Pairing with an exposed strand: a minibinder against a sesame dioxygenase

How do you hold on to the edge of a protein strand? Its backbone offers regularly spaced hydrogen-bonding groups, which a binder can meet by laying a strand of its own alongside. That pairing is largely blind to side chains, so the side chains must supply the rest: grease against grease, charge against opposite charge, and enough room for everything to settle. Our target was a 2-oxoglutarate-dependent dioxygenase from Sesamum, possibly only one domain of it, and the site was a strand rich in greasy residues with polar and charged ones towards its ends. The structures here were computed, and so was every gain, loss or standstill; none of it was measured.

The target sequence: MPTTGTHTRTLPHSDPGGLTLLLPDQNVSGLQVRHRHRWLTVNPIPNAFIVNLGDQLQVVSNGNYKSVEHGVIVNSVKERVSLALFYNPKGDVLMKPAEQLVTKDHPPLYPPMTFDEYRLYIRTRGPSGKSQVDSLLKFHQ

The 82-residue minibinder we started from: PNKLKIKRKYKSKKKGKKKKKLKISLEAELSEGADDEKILEVLKKAYEMLKKNKDKKAKTYTVTVTIKLKDGEIKAIIELTR

Folding the sequences together gives this model.
Amino acid sequence: MPTTGTHTRTLPHSDPGGLTLLLPDQNVSGLQVRHRHRWLTVNPIPNAFIVNLGDQLQVVSNGNYKSVEHGVIVNSVKERVSLALFYNPKGDVLMKPAEQLVTKDHPPLYPPMTFDEYRLYIRTRGPSGKSQVDSLLKFHQ
Amino acid sequence: PNKLKIKRKYKSKKKGKKKKKLKISLEAELSEGADDEKILEVLKKAYEMLKKNKDKKAKTYTVTVTIKLKDGEIKAIIELTR
Repeated sequence: MPTTGTHTRTLPHSDPGGLTLLLPDQNVSGLQVRHRHRWLTVNPIPNAFIVNLGDQLQVVSNGNYKSVEHGVIVNSVKERVSLALFYNPKGDVLMKPAEQLVTKDHPPLYPPMTFDEYRLYIRTRGPSGKSQVDSLLKFHQ
Repeated sequence: PNKLKIKRKYKSKKKGKKKKKLKISLEAELSEGADDEKILEVLKKAYEMLKKNKDKKAKTYTVTVTIKLKDGEIKAIIELTR
């Protein structure tokens, strides 16, 4: 007999790296994304990846693209398989807004940091959802 | 040319009643950068290892693949829960 199962939710977060490709289980809806202060369920398209922008893409794009705060709710007890691919920069590469996106009217919004420095920074702050990359928004740094 | 080196670490975690998690770690190197066919080849191998090991009575199987690239890395996580 199928069970309703216990709903579990990962802690909301944004991905610290560059780009995430997610192939969720096709029978389990559960990915939720934060959009304009609301949680929206993302329904998978068969055989398609869900693409989440990570914190480094927000930095490189000088904030023109925003990393997505998301979580997963699982409500099934049957077998589930998922795949996530995280495309990350090398840890020692300096990440900063792309020069082409820095203008007099759009100054750099993020200080230069390596990915290793960023990961240490967010570990030191602890779990804070999307606020991790947003905490770097300092025009004078 | 791209070389595919696979390094495997096998861990069965948990003591007591909750010996239900199996973690397999793979490392691959693509020396010339991202190559979709080689990435898929690594992921296929990771999935086959997941299948081969799922009969070891774990409730959660996680295969983590780190694919080192010239300019970055791809971390792949394949997770099966039953």

The target strand ran from R80 to N88, with E79 just before it and P89 and K90 just after. The binder's last strand paired with it. Binder residues E73, K75, I77, E79 and T81 made backbone-to-backbone hydrogen bonds with target N88, F86, A84, S82 and R80 in turn. Between them, binder I74 lay against target Y87, I78 against L83, and L80 against E79 and V81. From the binder's first helix, L43 reached target L85 and K54 formed a salt bridge with E79. Each step below was judged against the current lead, which at the outset was this design.

The first step joined four substitutions, D71N/K75R/I78V/E79Q. In the lead, D71 sat in a loop with only a loose touch on target K90, K75 bonded through its backbone to F86 and also packed there, I78 packed on L83, and E79 bonded through its backbone to S82. The combination ranked worse, and the lead stayed put. N71 gained a backbone bond with K90, but R75 lost its packing on F86 and the smaller V78 held L83 only loosely. That thinner greasy contact may have contributed, though four changes at once cannot be separated.

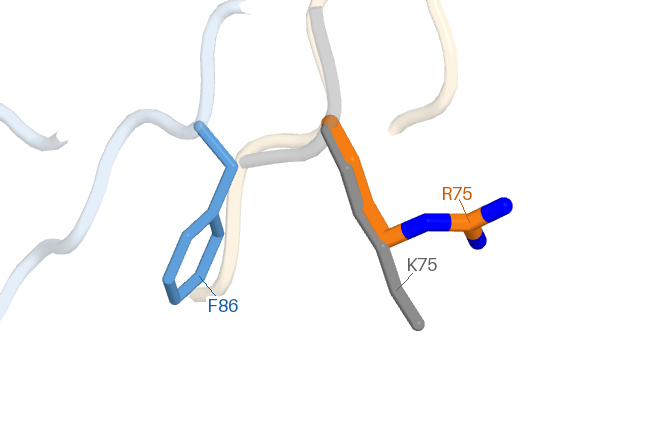
K75R, with the old side chain in gray, the new one in orange and the target's F86 in blue. The close-ups each come from a single predicted structure, whose polar contacts are dashed; some don't hold up in repeat predictions, and the text doesn't count them.

Next came E27K/V65I/K75E/T81V. E27 and V65 lay on other strands of the binder, away from the target; K75 was at F86, and T81 both bonded to and packed on R80. Computed binding went down, so nothing was carried forward. E75 kept both of its predecessor's contacts, while V81 kept the backbone bond but not the packing. The contacts leave the size of the loss largely unexplained.

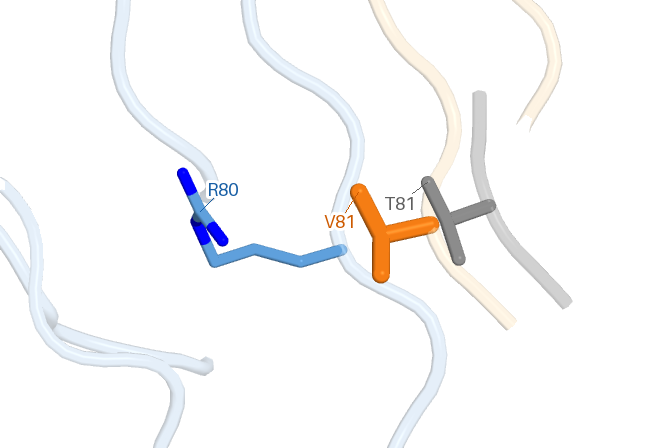
T81V beside the target's R80.

The third step was a single substitution, G72H. G72 opened the binder's last strand, brushing target N88, P89 and K90. The variant was expected to be a weaker binder and was set aside. H72 did pack on P89, and neighboring D71 picked up a backbone bond with K90, so the contacts do not account for the drop.

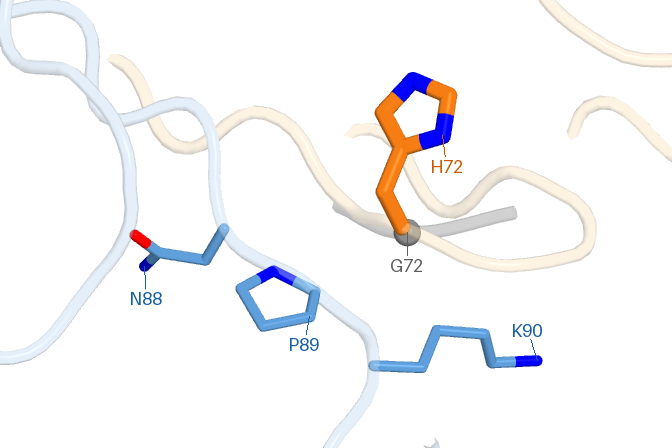
G72H, with the target's N88, P89 and K90.

D71A followed, testing the loop residue alone. D71 carried a negative charge close to the positive charge of target K90, although the two made only slight contact. In silico, the variant underperformed the current lead, which was kept. A71 still grazed K90, and now P89 too. Losing the opposite charge is a plausible reason for the decline.

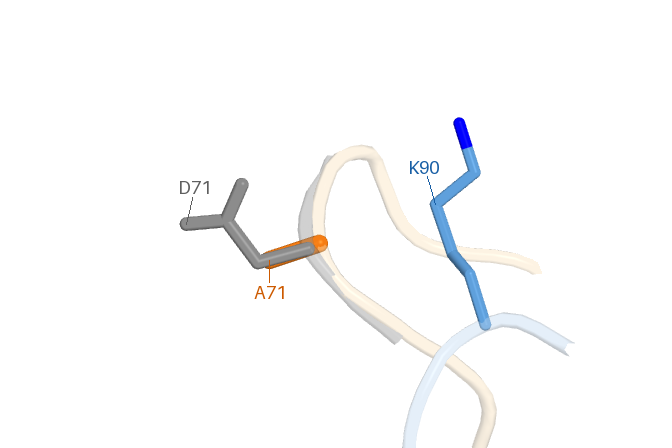
D71A near the target's K90.

Then four substitutions came together: L43M/K54R/I74M/E79D. These touched the helix leucine on L85, the helix lysine paired with target E79, the isoleucine on Y87, and the strand glutamate bonded through its backbone to S82. Computed binding went down by a wide margin, leaving the lead unchanged. R54 preserved the salt bridge, M74 still packed on Y87, and D79 kept its backbone bond. M43, however, lost its hold on L85 and only grazed L83. That may be part of the story, but this step cannot show how much.

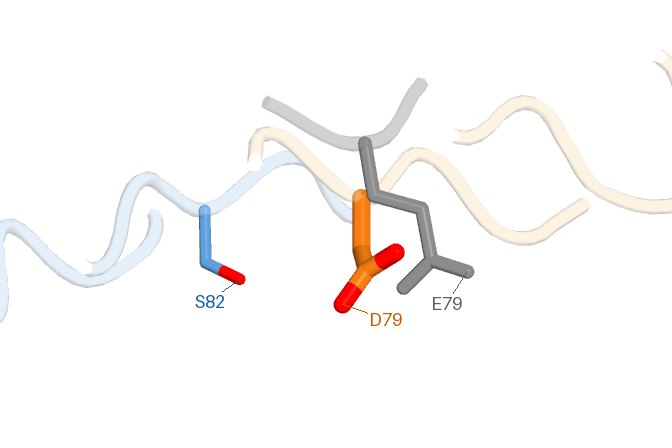
E79D with the target's S82.

K75Y was tried alone. K75 held F86 in two ways, by its backbone and by packing, so an aromatic ring there might look like a natural partner for the target's phenylalanine. The variant ranked far worse, and the lead survived. The model could not place it with confidence, so there are no new contacts to read. The bulk of the ring is one possible cause.

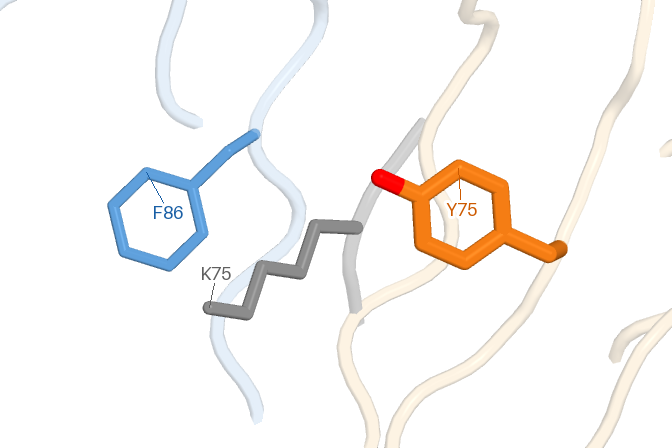
K75Y by the target's F86, with the variant laid onto the earlier design's pose.

K75F asked nearly the same question without the hydroxyl group, at the same spot on F86. It too was predicted to bind far less well and was dropped. Again no trustworthy placement emerged. Since tyrosine and phenylalanine fared alike, their shared large ring is a likelier problem than the hydroxyl.

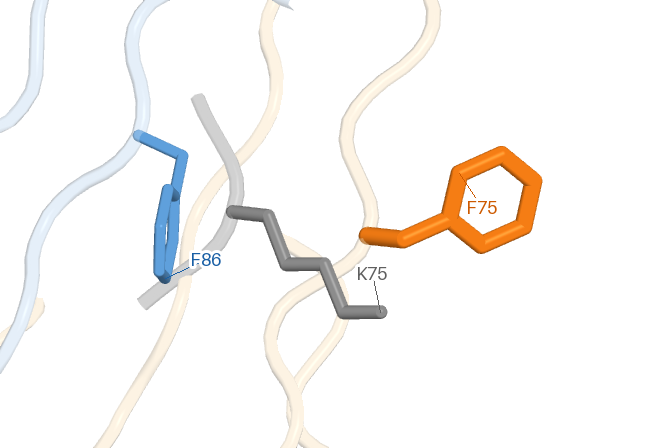
K75F by the target's F86, with the variant laid onto the earlier design's pose.

The following step combined L43V/E73D/T81P/R82G. L43 packed on L85, E73 bonded through its backbone to N88, T81 did the same with R80 while packing on it, and R82, at the tail of the binder, lay against target E79. The lead outperformed this combination in silico and was retained. D73 added a hydrogen bond to N88, and P81 packed on E79 and V81. Against that, the backbone bond to R80 disappeared, V43 touched its leucines only lightly, G82 had no lasting contact, and L80 let go of E79. Proline has no backbone N–H to offer, which probably explains the missing bond, though not necessarily the whole loss.

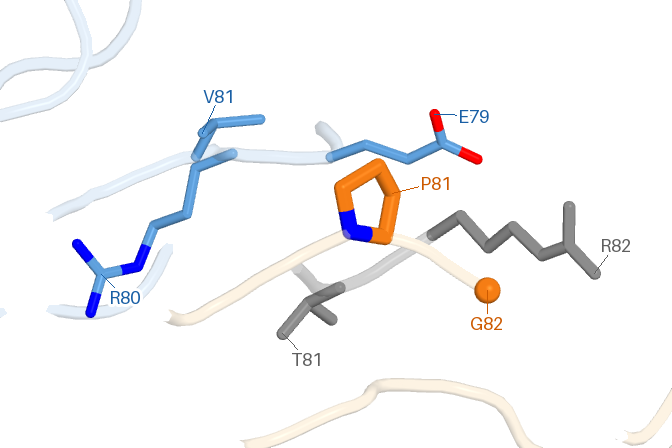
T81P and R82G, with the target's E79, R80 and V81.

K54L/E73Y/I74E/E79Q came next. It replaced the lysine in the salt bridge with target E79, the glutamate at N88, the isoleucine on Y87 and the glutamate at S82. The result ranked far worse, and the lead held. No confident arrangement was predicted, so any reason stays tentative: K54L removed a charge that had an opposite partner, and I74E put a charge where grease had met an aromatic ring. Either could have hurt.

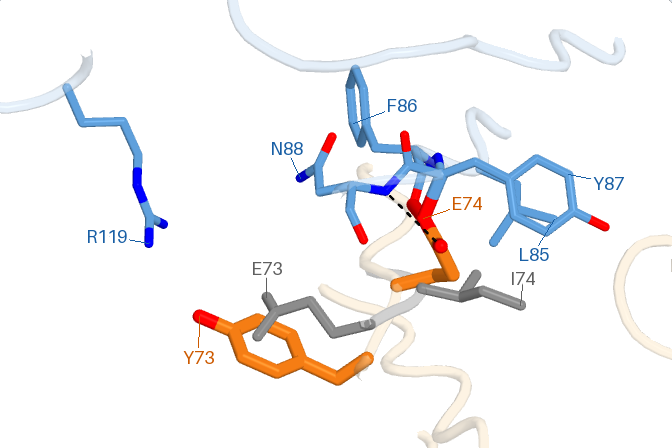
I74E and E73Y, with the target's L85, F86, Y87, N88 and R119.

L43A isolated the helix leucine, whose side chain packed on target L85. Computed binding went down, and L43 stayed. A43 made no lasting contact with the target, and K75 now sat close to R119, a target residue of like charge. The simplest inference is that alanine was too small to fill the leucine's place.

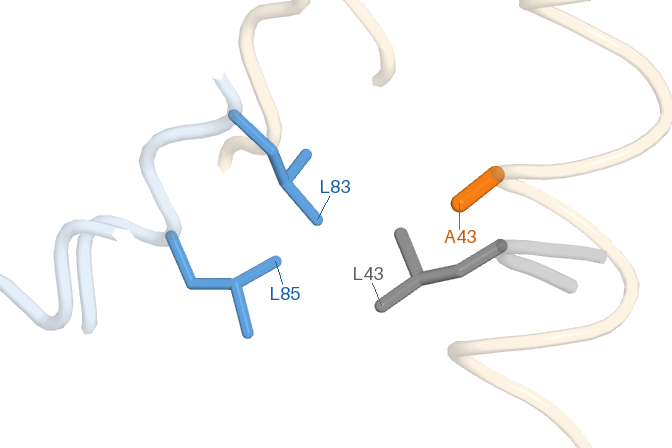
L43A, with the target's L83 and L85.

Another group followed, D71N/G72A/I74E/I77L. D71 and G72 skirted the end of the target strand, I74 packed on Y87, and I77 joined a backbone bond to A84 with packing on F86. This variant was expected to be a much weaker binder, so the lead went on unaltered. With no dependable pose, the contacts cannot apportion blame. The charge brought in by I74E, facing Y87, is again a reasonable suspect, but only a suspect.

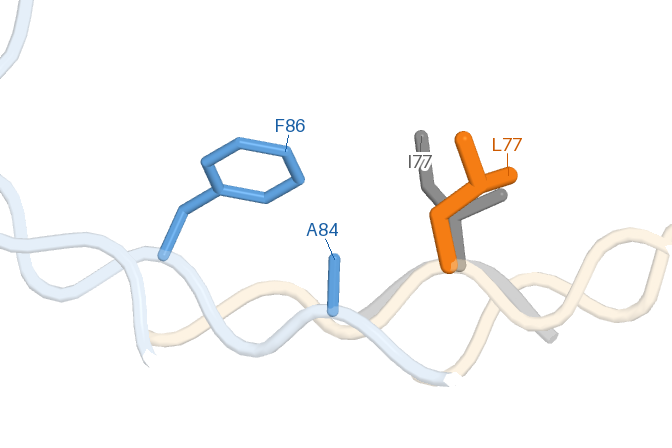
I77L, with the target's A84 and F86.

T81V then returned by itself. T81 bonded through its backbone to R80 and packed on it; the substitution traded a hydroxyl for a methyl group at nearly constant size. It ranked better and became the current lead. V81 kept both contacts, so the contact list does not explain the gain, though a greasier side chain may suit this packing. The result also suggests that the earlier group containing T81V was held back by its other members.

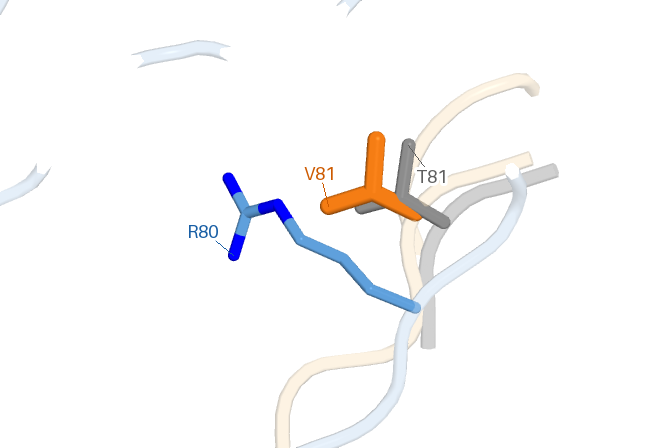
T81V beside the target's R80.

From this new lead, I77H was tried. I77 sat mid-strand, bonded through its backbone to A84 and packed on F86. The histidine variant ranked worse, and the T81V design remained in front. H77 kept the backbone bond but lost the packing on F86, while I78 gained packing on L83. A more polar side chain probably suits this greasy patch less well.

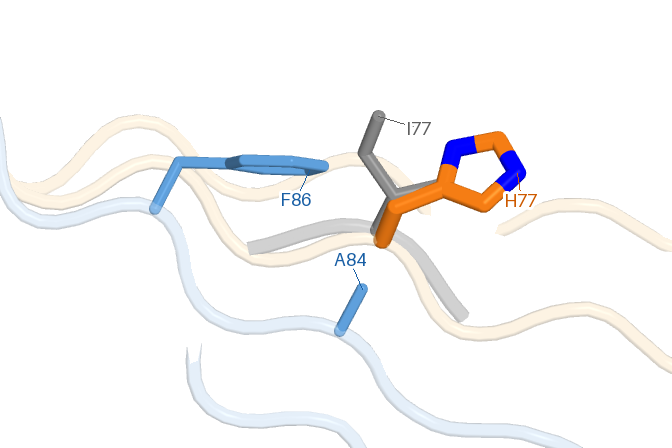
I77H, with the target's A84 and F86.

The next step brought L40I/K51L/K75N/L80Y. L40 and K51 were helix residues with no lasting target contact, K75 was at F86, and L80 packed on V81. The combination outperformed the lead in silico and replaced it, carrying all four substitutions forward alongside T81V. N75 kept both the backbone bond and the packing on F86. Y80 gave up V81 but packed on target E79 and formed a hydrogen bond with it. That polar hydroxyl beside a charged partner may have helped, yet the credit cannot be divided among the four.

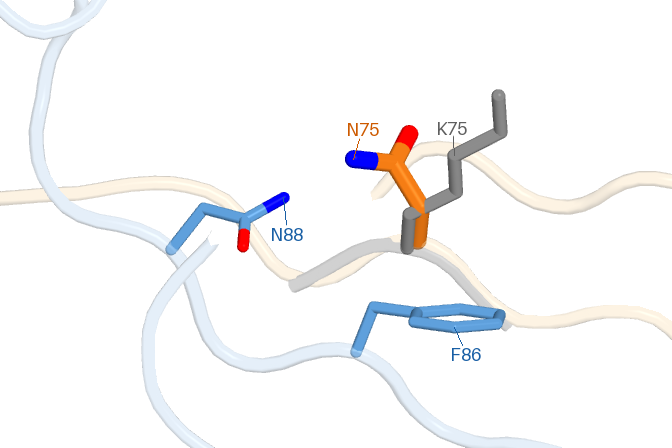
K75N, with the target's F86 and N88.

G72H was then repeated in the new lead, where G72 still lay loosely against N88, P89 and K90. Computed binding went down sharply, and the glycine was kept. This time H72 only skimmed the residues from Y87 to K90, without settling on P89, while L69 gained a backbone bond to K90. Why the penalty was so large is not visible in the contacts.

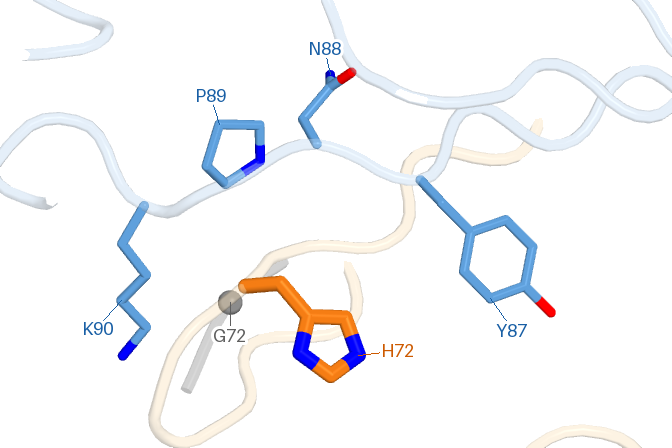
G72H, with the target's Y87, N88, P89 and K90.

A76V enlarged a small residue in mid-strand that had lightly touched L83, A84 and L85. The variant ranked far worse, and A76 was retained. V76 packed on L83 and L85, and I74, I78 and Y80 all picked up packing as well, but L43 lost L85. The extra bulk may have displaced the helix leucine, a poor exchange despite the longer list of contacts.

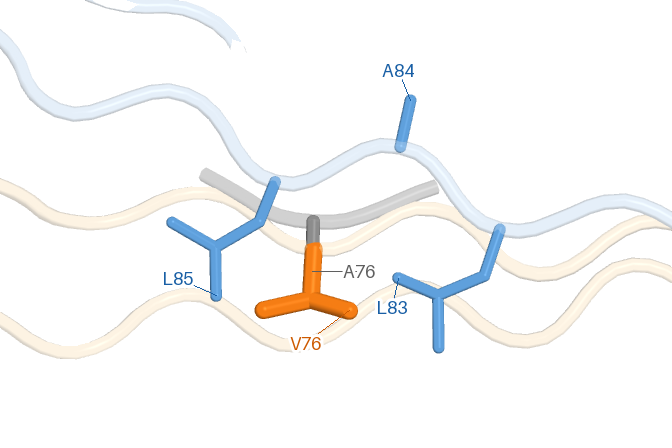
A76V, with the target's L83, A84 and L85.

K70G changed a loop lysine that had brushed target K90. It was expected to be a far weaker binder, and the lead was left as it stood. G70 formed a backbone bond to K90, D71 gained one too, and I74 added packing on L85. On contacts alone this should have looked like progress, so the decline remains unexplained.

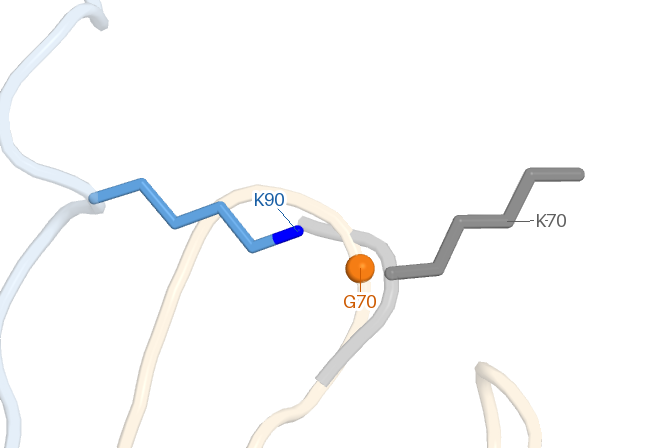
K70G near the target's K90.

The best design overall was therefore the one carrying L40I/K51L/K75N/L80Y/T81V, predicted to bind better than the start, with a confidently modelled interface.

The final sequence: PNKLKIKRKYKSKKKGKKKKKLKISLEAELSEGADDEKIIEVLKKAYEMLLKNKDKKAKTYTVTVTIKLKDGEINAIIEYVR

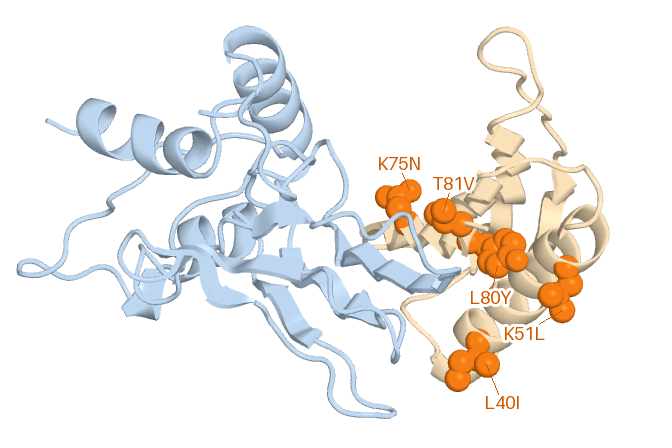
The whole final complex, target pale blue and binder pale orange, with the side chains that differ from the start shown as orange spheres.

So what does this target want from a binder? The predictions favor a strand that pairs along R80 to N88, with side chains that leave the pairing undisturbed. L43 should stay a leucine: alanine alone was worse, and valine and methionine appeared only in losing groups. I77 should stay greasy, since histidine gave up F86; leucine there was never tested alone. I74 looks best left as isoleucine on Y87, though its replacements were always tried in company. Position 76 wants to be small.

At 75, avoid large aromatic rings. Asparagine sat in the winning group, while arginine and glutamate sat in losing ones, so its own merit is unproven. At 81, valine is the clearest gain, and proline is best avoided because it cost a backbone bond. Tyrosine at 80 is promising opposite target E79, with the same doubt about shared credit. K54 offers that glutamate an opposite charge and is worth keeping, though no step tested it alone.

Near K90, keep D71 for its negative charge, and keep G72 and K70 because their single replacements fell, even where contacts increased. That may be the most useful lesson here: a longer list of contacts did not reliably mean better predicted binding.